A surface that mixes carboxylates with nonpolar groups and exposed loop backbone poses a problem of compensation: a partner must make up for the water it strips from each polar group while fitting closely against the rest. The target here, a DUF4325 domain-containing protein from Bacteroidota, presented such a site to a 75-residue helical minibinder.

Target sequence: METKNELIFKIMSYSQSPGPRYCDQGDDSGEDFYHSILNYKFYQAYNEKKTLIIDLDGPDGYASSFLDEAFGNLVYDFGKELVENILKVKSEEEPEWIEMLNDTYEEWEKRRKGGKAPKITIEHPEWYRFMNNKLTQKQWIHLSSGK

Starting binder: MSIRMQSLINRFLYLLWKAGVENGIDVRLMKANTESYAREGKFKEVIESTIKMLKELGPQNEDYVKRLEKIAKKV

This is the structural model for those sequences.
């Protein structure tokens, strides 16, 4: 079956200089990357029964908070087991990111099991979450309007 | 601080933590001081001091030393 079983996304095509953790801190944030690209690419890989390869090589570098937010949200919405079964991260220039992300997966799985929802700082289009053996697209988190 | 320098600092800090665990060393103070020294333009000196320490601890740290030398060249 395996004529082409990989879906590849290069972060260089998203940004040469990936930004901070949250959208309200600057452009090309981990929050933005997750909600605009990574969530939907992972959903696509799940549906097509493919490996999702996220290639980190090319950009000038990363804030650890960018990577933590993007991939942490992925674990929160899909669970560590499913993420580890589908996702591969390529980082040949900076191999430490692959190792660090394993810690992110562990930490965010604990957060997921504890029900400690991630923060959003702007409204996003509806995104996918895996719950009760089912993928659902909806507004899982609403931006607080304050009073 | 540039994203390039921030990336190098975070990669260094990760390796420092891993090497600390494997050598039985508490590196919390060294990690706390790294950001301060980096703001003073002394990040390369911190890396080289860490390399010296790991070499003195033994040859089991050869991989860490090589990876830290790679980071130091980019600073």
């Amino acid at each position: 079956m395996e004529t082409k079983n990989e879906l590849i996304f290069k972060i260089m095509s998203y940004s040469q200089s990936p930004g901070p953790r949250y959208c309200d801190q600057g452009d090309d944030s981990g929050e933005d990357f997750y909600h605009s690209i990574l969530n939907y690419k992972f959903y696509q890989a799940y549906n097509e029964k493919k490996t999702l390869i996220i290639d980190l090589d090319g950009p000038d570098g990363y804030a650890s908070s960018f990577l933590d937010e993007a991939f942490g949200n992925l674990v929160y919405d899909f669970g560590k087991e499913l993420v580890e079964n589908i996702l591969k991260v390529k980082s040949e220039e900076e191999p430490e990111w692959i190792e660090m992300l394993n810690d992110t997966y562990e930490e965010w799985e604990k957060r997921r099991k504890g029900g400690k929802a991630p923060k959003i700082t702007i409204e996003h289009p509806e995104w996918y979450r895996f719950m009760n053996n089912k993928l659902t697209q909806k507004q899982w988190i609403h931006l607080s309007s304050g009073k | 601080m540039s994203i390039r320098m921030q990336s190098l600092i975070n990669r260094f800090l990760y390796l420092l933590w891993k090497a600390g665990v494997e050598n039985g060393i508490d590196v919390r103070l060294m990690k706390a001081n790294t950001e301060s020294y980096a703001r003073e333009g002394k990040f390369k000196e911190v890396i080289e001091s860490t390399i010296k320490m790991l070499k003195e601890l033994g040859p089991q740290n050869e991989d860490y030393v090589k990876r830290l030398e790679k980071i130091a060249k980019k600073v």

All structures and binding outcomes described here were computed, and none was measured.

Initially, the binder's first helix laid Ile3, Gln6 and Ser7 against the target loop from Gly61 to Ala63. Further along, its Arg11, Tyr14 and Leu15 met the target's acidic stretch from Glu94 to Met100, joined by Arg67 from the fourth helix. Each step mutated the best design so far, called the reference.

Step 1 introduced N10S into the first helix, and the variant was predicted to bind better than the reference. Asn10 had rested against target Ser64 and Trp97, whereas serine kept only the tryptophan contact. A smaller side chain may have let the helix settle more comfortably. The mutation was carried forward.

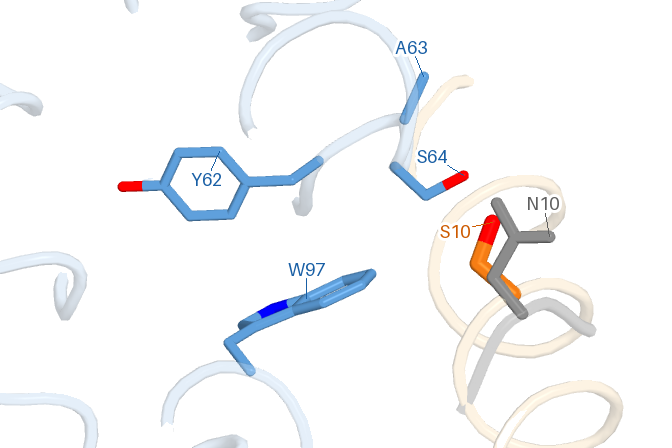
N10S beside target Tyr62, Ala63, Ser64 and Trp97, with the old side chain gray, the new one orange and target residues blue. Throughout, dashed lines are the polar contacts of just the one model drawn; only those that persist from model to model count as bonds in the text.

Step 2, S7K/K31R, was a heavy loser for predicted binding. Ser7 had touched target Gly61 and hydrogen-bonded to Glu94 and the Tyr62 backbone, while the binder's second-helix Lys31 had no lasting contact. The variant could not be placed reliably, perhaps because lysine overfilled the serine's niche.

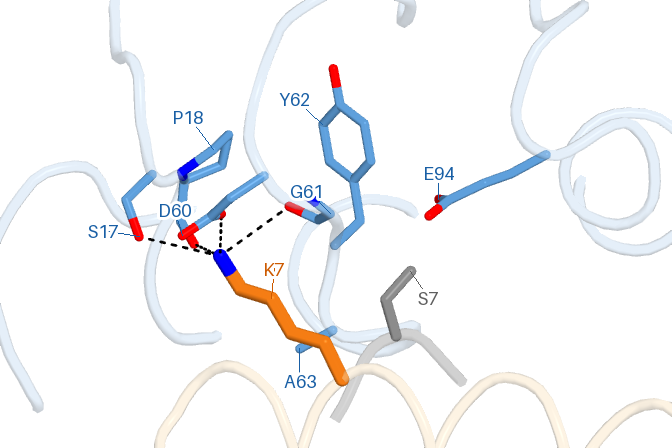
S7K near target Gly61, Tyr62 and Glu94.

After Q6R/S10K in step 3, computed affinity turned out far lower. Gln6 had grazed target Tyr62 and Ala63, and Ser10 had lain against Trp97. No dependable complex emerged. Long cationic chains plausibly crowded this uncharged patch, though their effects could not be separated.

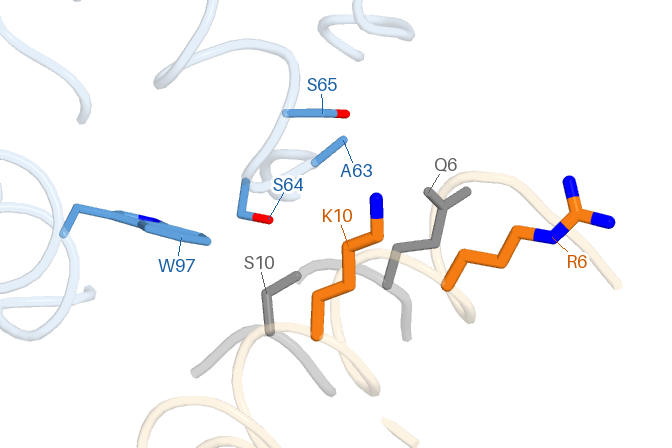
Q6R/S10K with target Ala63, Ser64, Ser65 and Trp97.

Between the reference and R4E/K18F in step 4, the better predicted binder was the reference, by far. On the first helix, Arg4 had brushed target Asp60, and Lys18 target Asp103. Removing positive charges near these carboxylates, and adding a negative one, may explain why the variant found no convincing orientation.

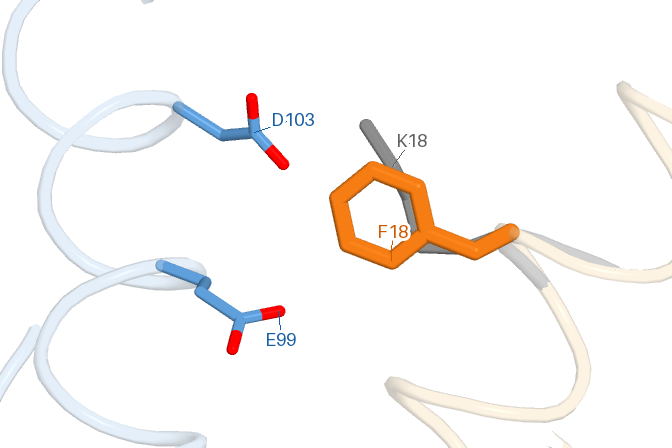
K18F laid onto the earlier design's pose, near target Glu99 and Asp103.

Step 5 made S7I/R67N, a clear loser by a wide computed margin. Isoleucine lacked the hydroxyl with which Ser7 had bonded to the target, and asparagine lacked the charge behind Arg67's salt bridges to target Glu96 and Glu99. Either loss could have accounted for the uncertain binding geometry that followed.

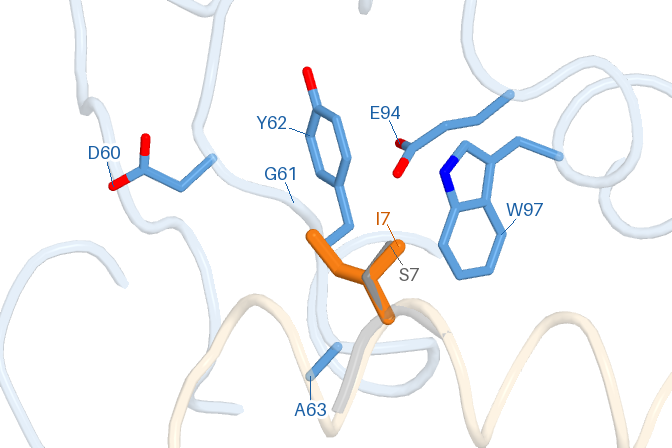
S7I superimposed on the earlier design's pose, beside target Gly61, Tyr62 and Glu94.

Modelled affinity following M1F/W17K in step 6 came out higher. Neither methionine nor phenylalanine at the binder's terminus engaged the target steadily. First-helix Trp17 had not done so either, but Lys17 lightly touched target Asp103, and binder Tyr14 gained a hydrogen bond to target Glu99. Added positive charge may have suited this acidic edge, although neither mutation was tested alone. Both entered the reference.

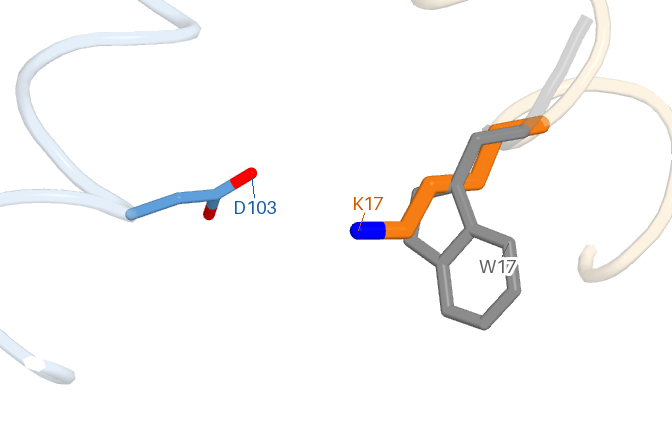
W17K beside target Asp103.

Step 7 set Y14Q/K70H against the reference, and the prediction strongly preferred the reference. Tyr14 had spread across target Glu96, Glu99 and Met100, while fourth-helix Lys70 had only skimmed target Glu92, Glu93 and Pro95. The variant had no trustworthy placement, with the missing aromatic ring the likelier cause.

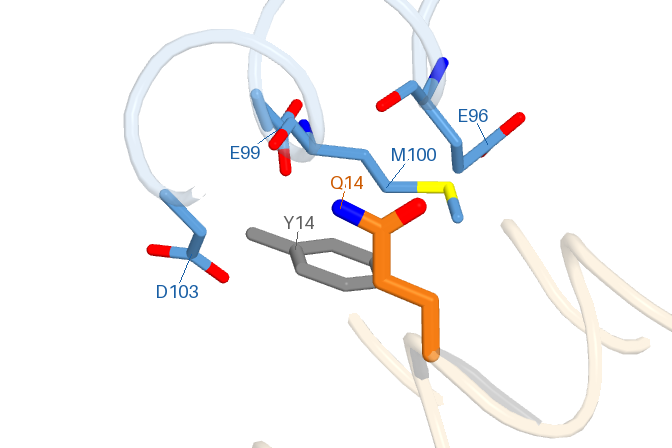
Y14Q overlaid on the earlier design's pose, with target Glu96, Glu99, Met100 and Asp103.

In step 8, I3F/R67N counted as a severe loss for expected binding. Ile3 had nestled among target Ser17, Asp60, Gly61, Tyr62 and Ala63, where a rigid phenyl ring may not have fitted. However, the binder also gave up Arg67, and the poorly defined complex could not distinguish the causes.

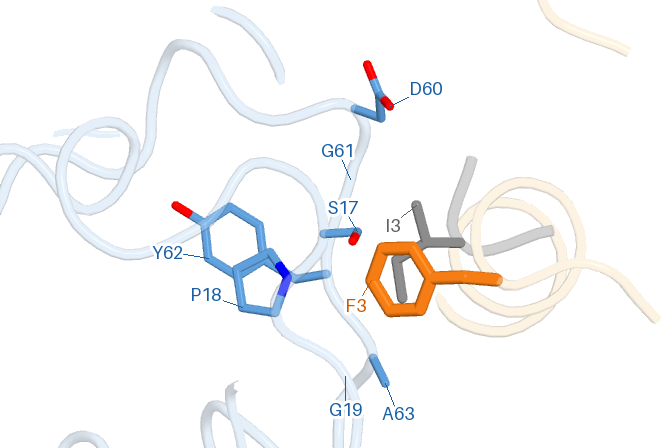
I3F among target Ser17 to Gly19 and Asp60 to Ala63.

With R67K alone in step 9, predicted affinity fell sharply. Lysine retained the salt bridge to target Glu99 but neither paired with nor lay against Glu96. Binder Tyr14 also lost its contact with target Glu96 and its hydrogen bond to Glu99. Charge alone was apparently insufficient: arginine's longer reach and broad guanidinium probably allowed it to span neighbouring carboxylates.

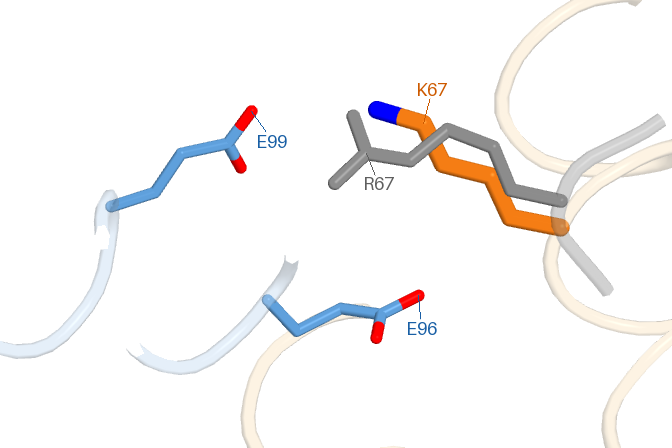
R67K with target Glu96 and Glu99.

Of the reference and the Y14L variant in step 10, the reference was much the better modelled binder. Leucine still touched target Glu96, Glu99 and Met100 but could not hydrogen-bond to Glu99, and binder Ile3 lost contact with target Asp60. The position seemed to need tyrosine's flat ring, its hydroxyl, or both.

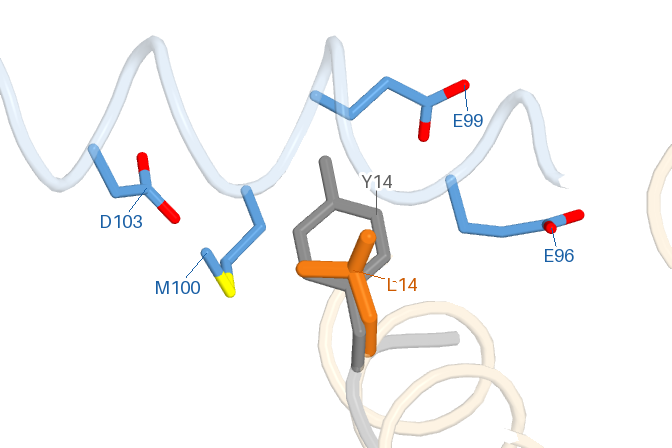
Y14L beside target Glu96, Glu99, Met100 and Asp103.

Step 11, R4N/R11Q, was a loser for predicted binding. Asn4 gained a hydrogen bond to the target's Asp60 backbone. Gln11 preserved Arg11's packing against target Glu94, Glu96 and Trp97, but exchanged the salt bridges to those glutamates for a hydrogen bond to Glu94. Binder Tyr14 lost its Glu96 contact and switched its hydrogen bond from target Glu99 to Asp103. New links from Lys18 to target Asp103 and from Lys74 to the target's Glu93 backbone apparently failed to compensate.

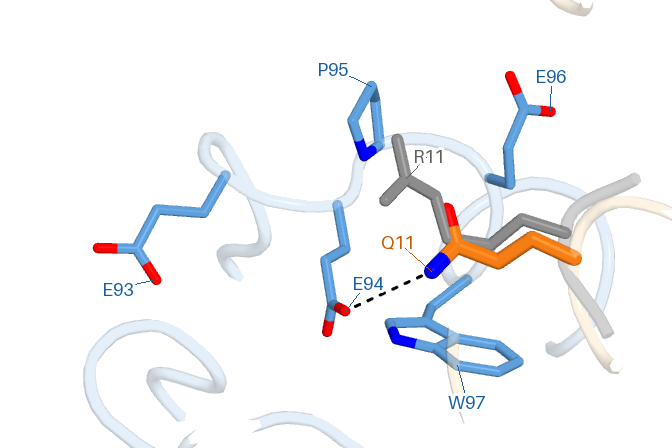
R11Q against the target stretch from Glu93 to Trp97.

Computed affinity after I3S/R11L in step 12 proved much lower. Ser3 reached only Asp60 in the target's loops. Leu11 still met target Glu94 and Trp97 but could form no salt bridges. Binder Ser7 lost its bond to target Glu94, and Tyr14 and Leu15 slipped off target Glu96. These losses seemingly outweighed new contacts from binder Gln6, Ser10 and Lys18 to Ala63, the Ser64 backbone and Asp103, respectively.

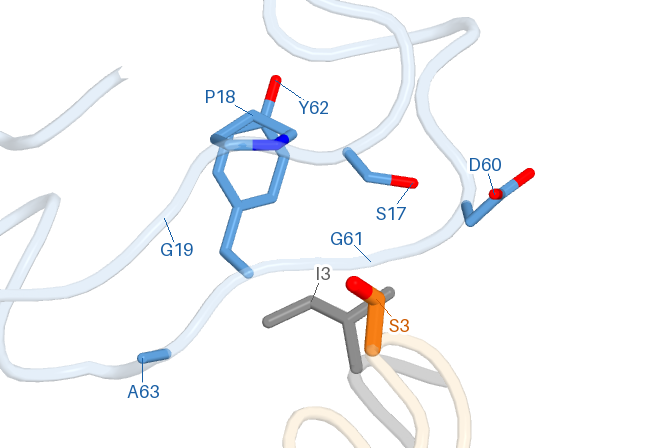
I3S near target Ser17 and the Asp60 to Ala63 loop.

Step 13 compared L29G with the reference, and the better predicted binder was the variant. This second-helix position made no persistent target contact as either leucine or glycine, so the contacts did not explain the gain. The mutation was retained.

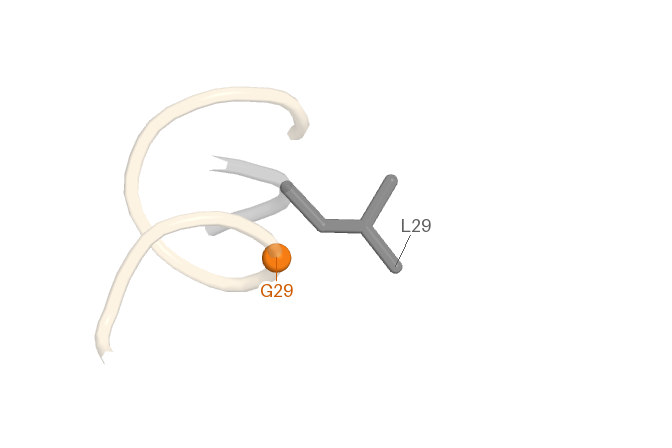
L29G, with no target residue close enough to be drawn.

Step 14 brought R4Y/Y14R, a large loss for modelled binding. It removed Arg4 from the vicinity of target Asp60 and Tyr14 from its seat on target Glu96, Glu99 and Met100, leaving no credible binding arrangement. Even among carboxylates, arginine may have been a poor substitute for the ring, although the accompanying mutation clouded that inference.

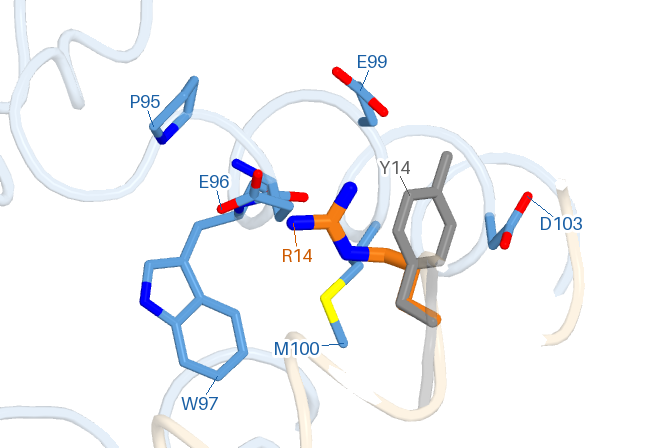
Y14R laid onto the earlier design's pose, near target Glu96, Glu99, Met100 and Asp103.

Following I3T/Y14Q in step 15, expected affinity dropped steeply. Threonine offered less nonpolar surface to the target loops that had held Ile3, and glutamine again removed the ring beside target Met100. The binder's position became uncertain, possibly because both ends of the interface were weakened together.

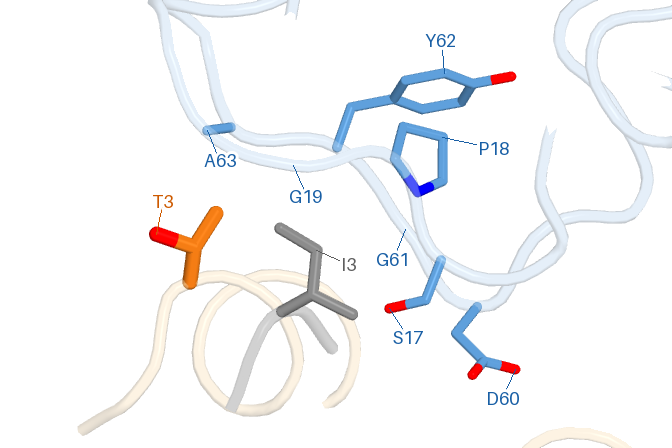
I3T with target Ser17, Asp60, Gly61, Tyr62 and Ala63.

Between S7T/K70L and the reference in step 16, the reference was predicted to bind far better. Ser7 by then touched target Gly61 and hydrogen-bonded to Glu94. Thr7 pressed against target Gly61, Glu94 and Trp97 and bonded to the Tyr62 backbone instead, while Leu70 lost lysine's glancing contacts. Binder Arg11 lost its salt bridge to target Glu94, and Tyr14 its hydrogen bond to target Glu99. The extra methyl group may have disturbed this network, but the missing charge could also have mattered.

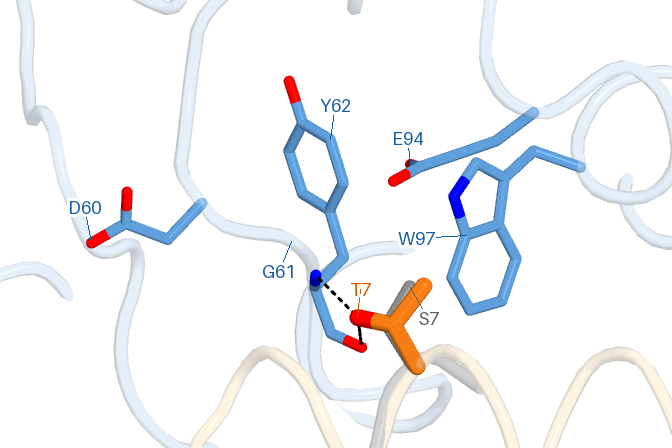
S7T among target Asp60, Gly61, Tyr62, Glu94 and Trp97.

The best design overall carried M1F/N10S/W17K/L29G. It had a confidently modelled interface and was predicted to bind far better than the starting binder.

Final binder: FSIRMQSLISRFLYLLKKAGVENGIDVRGMKANTESYAREGKFKEVIESTIKMLKELGPQNEDYVKRLEKIAKKV

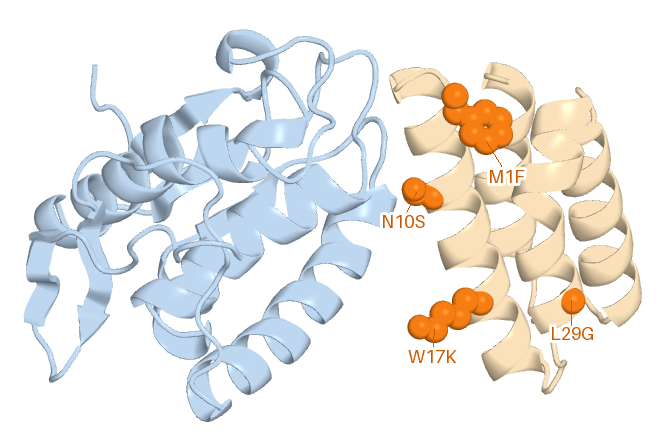
The final complex, with the target pale blue, the binder pale orange and side chains that differ from the start as orange spheres.

For this target, the predictions favored a binder with Ile3 filling the space between the target's loops and a small Ser7 donating a hydrogen bond to target Glu94. They favored compact Ser10 against target Trp97, Arg11 bridging target Glu94 and Glu96, and Arg67 bridging target Glu96 and Glu99. Tyr14 supplied a ring and hydroxyl against the target helix, with nonpolar Leu15 alongside.

The clearest things to avoid were lysine at binder position 67 and leucine at 14, each tested alone. Paired mutations also argued against enlarging positions 7 and 10, resizing Ile3, neutralizing Arg11 or removing cations from the rim. Predicted gains came from trimming position 10 and from changes at or beyond the edge of the interface, with the central contacts left in place.